Side-chain preferences of a nanobody against nuclear hormone receptor-like 1

The site on nuclear hormone receptor-like 1 from Rhabditida mixes charged and nonpolar side chains across a helix and neighbouring loops. A binder must cover the nonpolar surface while supplying polar partners for any charge it shields from water.

Target sequence: MPSYMEDGQVCVVCGDTATGLHYRAITCEGCKGFFRRTSQRHISYICKAEEKCEINKQTRNVCQRCRYLKCIEAGMSADLVLNEEERVQKTRTDQRKS

Starting nanobody: QVQLVESGGGVVQPGRSLRLSCAASGFISGYGGMGWYRQAPGKQRELVASIGLILGTTNYADSVKGRFTISRDNSKNTMYLQMNSLKPEDTAVYYCAKQLGVYVPEADYWGQGTQVTVSS

Structure prediction before any mutation:
Amino acid sequence: MPSYMEDGQVCVVCGDTATGLHYRAITCEGCKGFFRRTSQRHISYICKAEEKCEINKQTRNVCQRCRYLKCIEAGMSADLVLNEEERVQKTRTDQRKS
Amino acid sequence: QVQLVESGGGVVQPGRSLRLSCAASGFISGYGGMGWYRQAPGKQRELVASIGLILGTTNYADSVKGRFTISRDNSKNTMYLQMNSLKPEDTAVYYCAKQLGVYVPEADYWGQGTQVTVSS
């Protein structure tokens, strides 16, 4: 955890427990991974509603378009995802459950 | 190329209201946010309120929450800060700025500032 993380901080995208500053925003691991995969794969999502869906811990997987829009509005940067991939190769997450 | 112009500042008595405007001319990226910052004499500049340019997500400093409301008129490319229940501690120069993100403290560019003075 970065030393500037305060206890009890929440993900600015979905309100889940934050794990750090990821790609320029304080987010949980779920939103970090979602943004990374979206950026790396150049995925485009479509909202089936008005692009105003509520995104919280319980609903964040319902509308991927709105989750993504919240990520970029919060300041997350696809360039930071791609730079991370180049420098350190992809972060392994298969063995880190806690 | 982008110009941000604040207006609406002035001298008011405690308890009164003011509405600040930030008019943007030129192109502003649709990503990230816009914010109001303030700097009081002898203090560091602080973020007061932010609004996201995509979803309209708002973010407020604790010291102004419930009293200030940030809003945006997309048709006029103008951001507003409605300041109610003003206190002497709100006295500051207020700046509008283009933010890299609603929760990112860094800003790309700034307006010139408008003075707000709250005194009896």

All structures and outcomes are computed, and none has been confirmed by experiment. Numbering is sequential along each chain, with no antibody scheme, and every substitution is in the binder.

At the start, binder residues 53 to 57 in CDR2 hydrogen-bond to target Glu73, mostly through their backbone. In CDR3, Val102 pairs with the Glu73 backbone, Tyr103 covers target Val12 and Ala74, and Leu100 and Val104 rest against target Arg24.

Step 1 changes valine 102 to tyrosine and valine 104 to proline, and is predicted to impair binding severely. The valines lie against target Glu73 and Arg24, and the variant has no reliable placement. Tyrosine may be too bulky, or proline may distort CDR3.

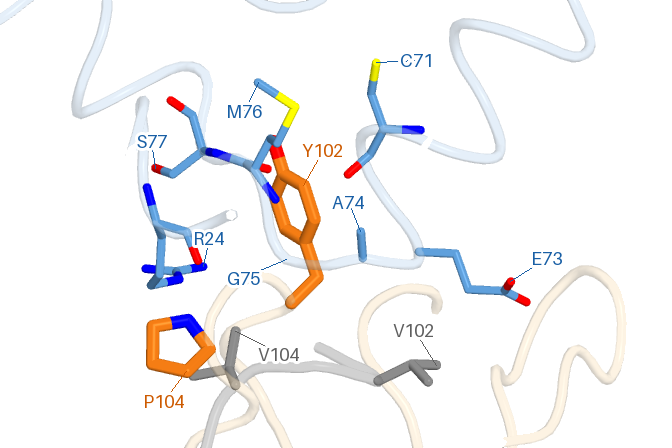
Valine 102 to tyrosine and valine 104 to proline near target Arg24 and Glu73, with old side chains gray, new ones orange and target residues blue. Each close-up shows one of several predicted models, with close polar atoms joined by dashes; the text follows the consensus of the predictions, so the two can differ.

Leucine 53 to valine with tyrosine 103 to glycine, step 2, comes out far behind in the prediction. Binder Leu53 bonds to target Glu73 through its backbone, which valine retains, so losing the ring over target Val12 and Ala74 seems the likelier cause.

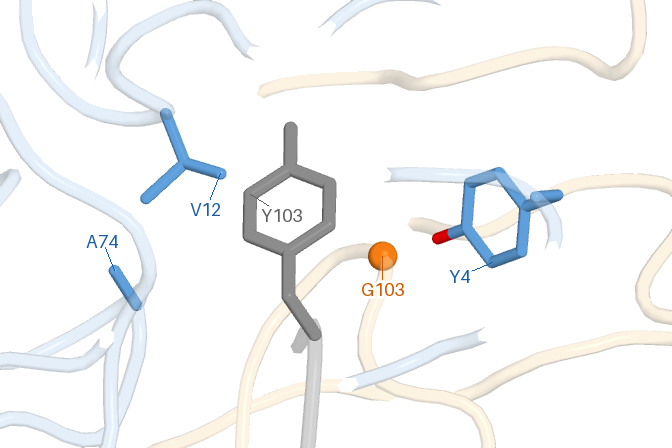
Tyrosine 103 to glycine near target Tyr4, Val12 and Ala74.

Step 3 combines glycine 101 to proline, valine 102 to tyrosine and tyrosine 103 to arginine, and is expected to reduce affinity sharply. Added rigidity, bulk and charge could each disturb the CDR3 segment that pairs with target Glu73.

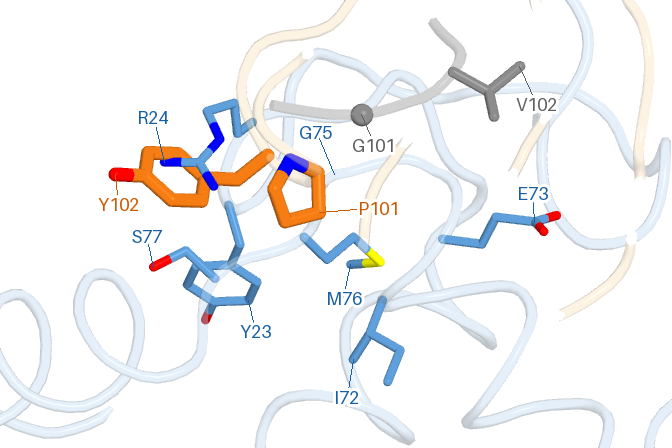
Valine 102 to tyrosine and glycine 101 to proline near target Glu73 and Gly75.

In step 4, threonine 57 to leucine with valine 102 to isoleucine is predicted to improve binding and becomes the running best. Binder Thr57 offers only a hydrogen bond to target Glu73, whereas Leu57 bonds to it through the backbone and packs against both it and target Lys70, plausibly along their hydrocarbon stems. Binder Ile102 keeps the valine's contacts, while Ile54 stops packing against Glu73. The new packing suggests a role for leucine, but neither substitution is tested alone.

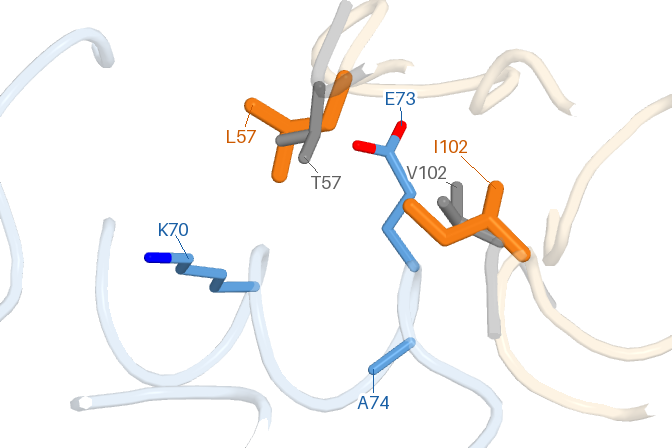
Threonine 57 to leucine and valine 102 to isoleucine near target Lys70, Glu73 and Ala74.

Step 5 introduces isoleucine 54 to serine, leucine 100 to lysine and valine 104 to tryptophan, a set predicted to be highly damaging. Serine offers little to replace the packing against target Leu69 and Ile72. Beside target Arg24, lysine may be repelled and tryptophan crowded.

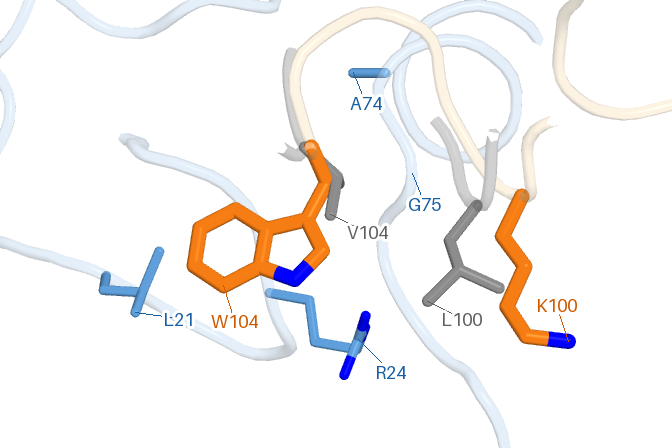
Valine 104 to tryptophan and leucine 100 to lysine near target Leu21 and Arg24.

With glycine 32 to aspartate, glycine 52 to arginine and tyrosine 103 to tryptophan, step 6 falls far behind in the prediction. Both glycines graze target Glu73 and may leave no room for charged side chains. Tryptophan may also overfill the patch at target Val12 and Ala74.

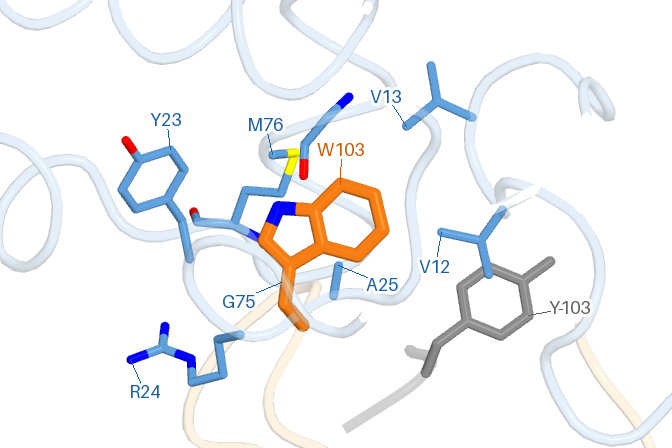
Tyrosine 103 to tryptophan near target Val12, Tyr23 and Arg24.

Step 7, tyrosine 31 to valine, isoleucine 54 to leucine and isoleucine 102 to lysine, is expected to reduce affinity greatly. Binder Tyr31 in CDR1 only brushes target Ile72, and leucine keeps position 54 nonpolar. Lysine could attract target Glu73, but may lack the compact shape that fits against it.

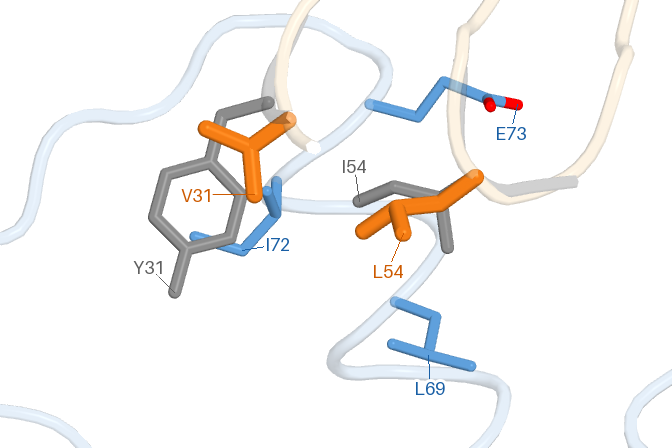
Isoleucine 54 to leucine and tyrosine 31 to valine near target Leu69 and Ile72.

Changing isoleucine 54 to arginine and leucine 55 to threonine in step 8 is predicted to impair binding heavily. The original pair covers target Leu69, Lys70, Ile72 and Glu73. No dependable complex emerges, possibly because too much nonpolar cover is withdrawn from the helix.

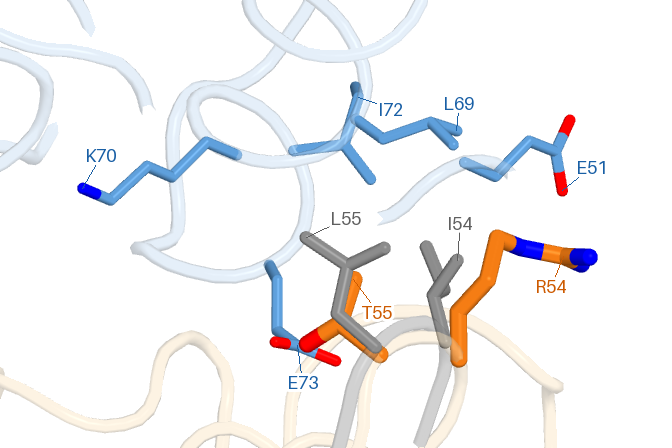
Isoleucine 54 to arginine and leucine 55 to threonine near target Glu51, Leu69 and Lys70.

Step 9 pairs tyrosine 103 to glycine with valine 104 to threonine and comes out far behind in the prediction. As in step 2, the ring over target Val12 and Ala74 disappears. Threonine also puts a hydroxyl where valine meets target Arg24 and Gly75, which may add to the cost.

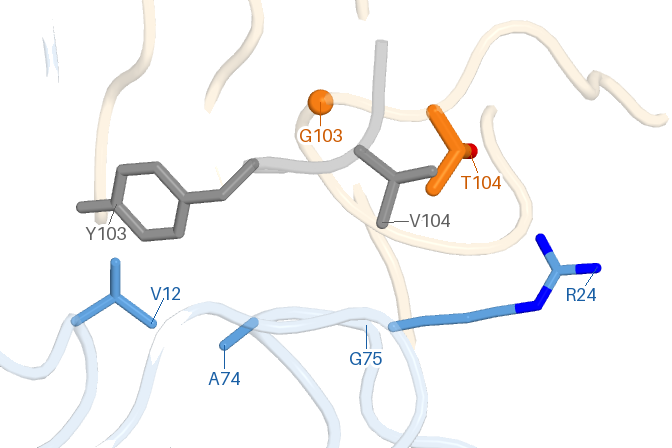
Tyrosine 103 to glycine and valine 104 to threonine near target Val12 and Arg24.

Isoleucine 102 to valine with tyrosine 103 to phenylalanine, step 10, is predicted to be tolerated without gain, so the running best stands. Both positions keep their packing and their backbone bonds to target Glu73 and Ala74, although binder Ile54 loses contact with target Ile72. The tyrosine hydroxyl appears dispensable.

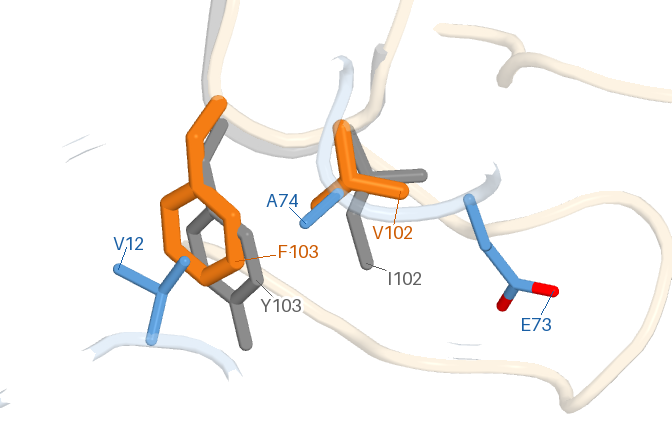
Tyrosine 103 to phenylalanine and isoleucine 102 to valine near target Val12, Glu73 and Ala74.

In step 11, leucine 57 to asparagine and glycine 101 to lysine are together predicted to be very damaging. Asparagine may forfeit the packing against target Lys70 and Glu73, and lysine may not fit where glycine skims target residues 73 to 75.

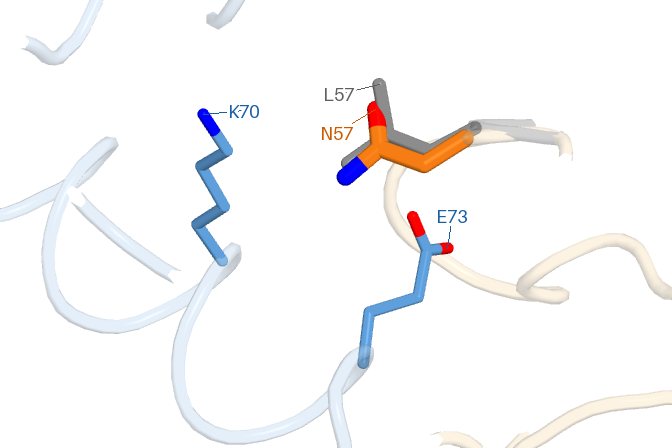
Leucine 57 to asparagine near target Lys70 and Glu73.

Step 12 changes isoleucine 102 to arginine, tyrosine 103 to glycine and valine 104 to phenylalanine, and expected affinity drops steeply. Together these replace the side chains facing target Glu73, Val12 and Arg24. With no credible placement for the variant, their effects cannot be separated.

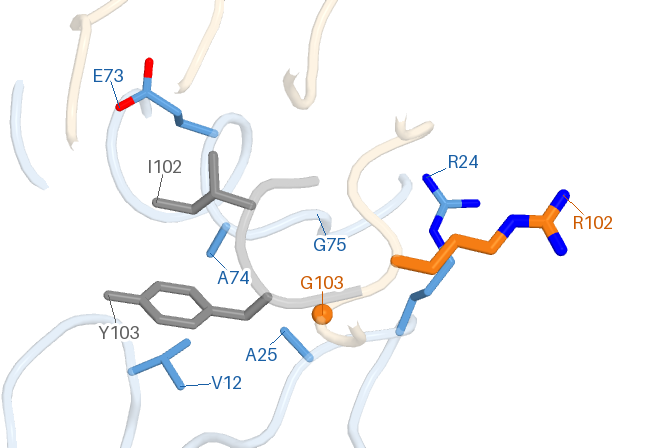
Isoleucine 102 to arginine and tyrosine 103 to glycine near target Val12 and Glu73.

Leucine 55 to glycine with tyrosine 103 to asparagine, step 13, is predicted to impair binding severely. Binder Leu55 spans target Leu69, Lys70 and Glu73, and Tyr103 covers target Val12 and Ala74, so both loops probably lose a nonpolar anchor.

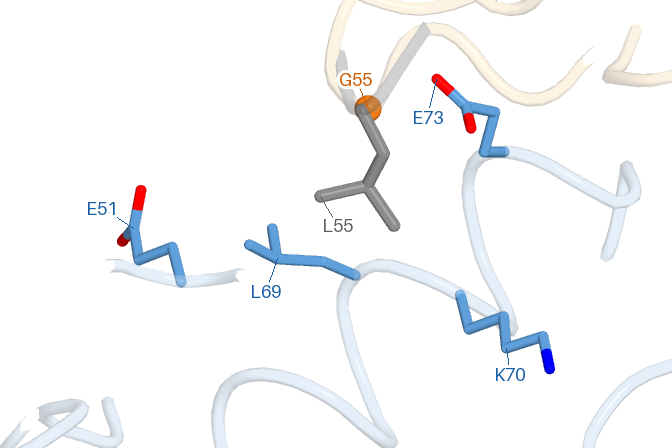
Leucine 55 to glycine near target Leu69, Lys70 and Glu73.

Step 14, tyrosine 31 to threonine and isoleucine 54 to arginine, is expected to enhance affinity, and both are carried forward. Binder Arg54 gives up target Ile72 but keeps the Leu69 packing and the backbone bond to Glu73. It also forms a salt bridge with target Glu51, which may outweigh repulsion from nearby target Arg65. Binder Thr31 makes no lasting contact, and Leu57 stops packing against Glu73. Step 8 contains the same arginine, so its loss may stem from replacing binder Leu55, although position 31 also differs.

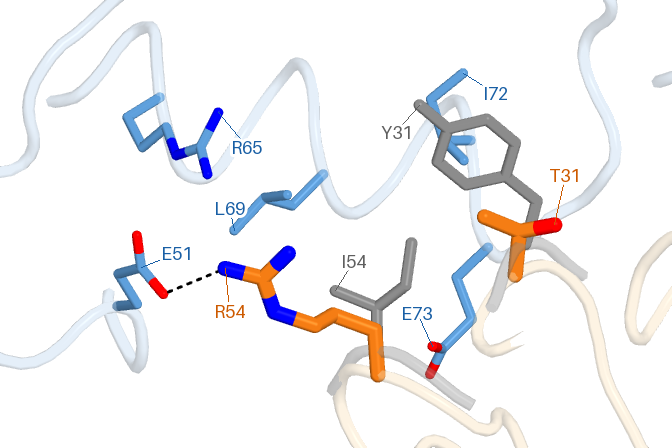
Isoleucine 54 to arginine and tyrosine 31 to threonine near target Glu51, Arg65 and Leu69.

Step 15 combines glutamine 99 to asparagine, isoleucine 102 to valine and tyrosine 103 to phenylalanine, and comes out ahead in the prediction, becoming the running best. Positions 102 and 103 keep their contacts, while binder Leu57 regains packing against target Glu73 and adds Ala74. Neither residue at 99 steadily touches the target. The contrast with step 10 could reflect an indirect effect of Asn99 or of the step 14 substitutions, and the contacts do not settle which.

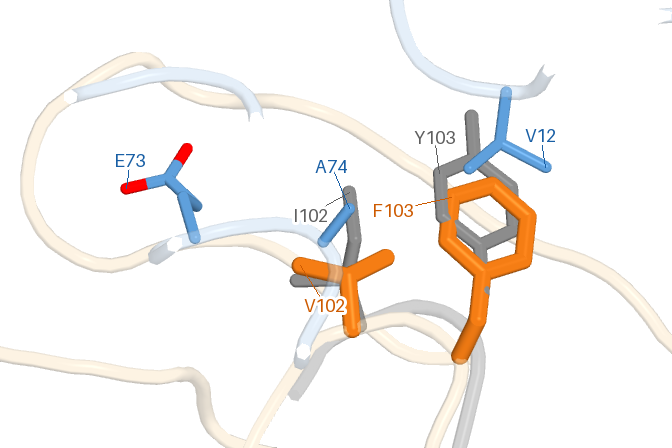
Tyrosine 103 to phenylalanine and isoleucine 102 to valine near target Val12, Glu73 and Ala74.

In step 16, glycine 56 to lysine with phenylalanine 103 to isoleucine is expected to reduce affinity sharply. Glycine may permit the turn that presents the CDR2 backbone to target Glu73. Isoleucine, though nonpolar, may not cover target Val12 and Ala74 as a flat ring does.

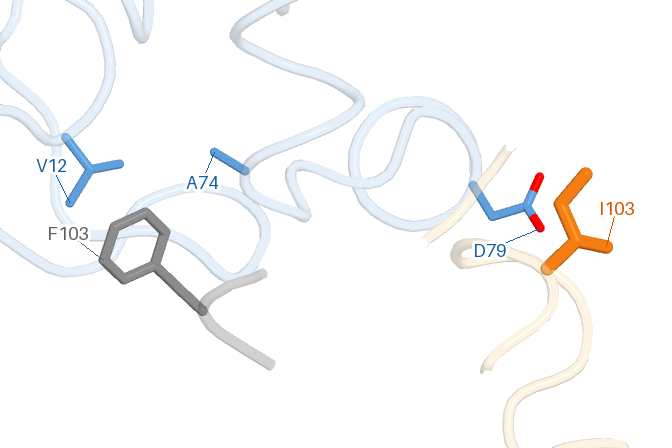
Phenylalanine 103 to isoleucine near target Val12, Ala74 and Asp79.

Step 17 introduces leucine 100 to isoleucine, glycine 101 to threonine and valine 102 to threonine, and is predicted to be strongly damaging. Consecutive beta-branched residues may reshape CDR3 where it meets target Arg24 and Glu73, and threonine makes the packing surface at 102 more polar.

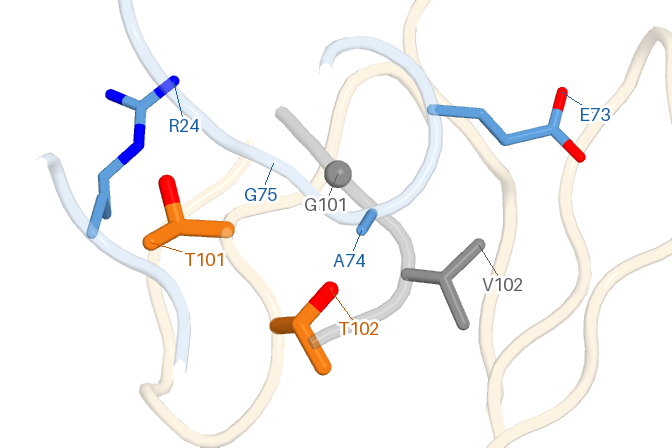
Valine 102 to threonine and glycine 101 to threonine near target Arg24, Glu73 and Gly75.

The overall best is the design from step 15, which has a confidently modelled interface and comes out far ahead of the start in the prediction. It carries Thr31, Arg54, Leu57, Asn99 and Phe103, with position 102 back at valine.

Final sequence: QVQLVESGGGVVQPGRSLRLSCAASGFISGTGGMGWYRQAPGKQRELVASIGLRLGLTNYADSVKGRFTISRDNSKNTMYLQMNSLKPEDTAVYYCAKNLGVFVPEADYWGQGTQVTVSS

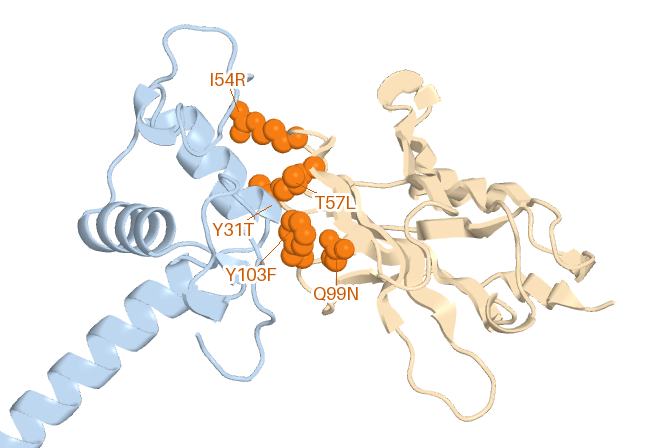
The final complex, with the target pale blue, the binder pale orange and side chains that differ from the start as orange spheres.

The predictions favor a binder that holds target Glu73 with backbone hydrogen bonds from positions 53 to 57 and 102, flanked by nonpolar packing. In CDR2 they favor leucines at 55 and 57 against the helix, glycine at 56, and an arginine at 54 that reaches target Glu51. In CDR3 they favor glycine at 101, valine or isoleucine at 102, phenylalanine or tyrosine at 103 over target Val12 and Ala74, and aliphatic residues at 100 and 104 against target Arg24. They disfavor designs that shrink Leu55, replace the interface glycines, put polar or bulky residues at 102, or remove or enlarge the ring at 103. Because every step combines substitutions, each single-position preference remains an inference.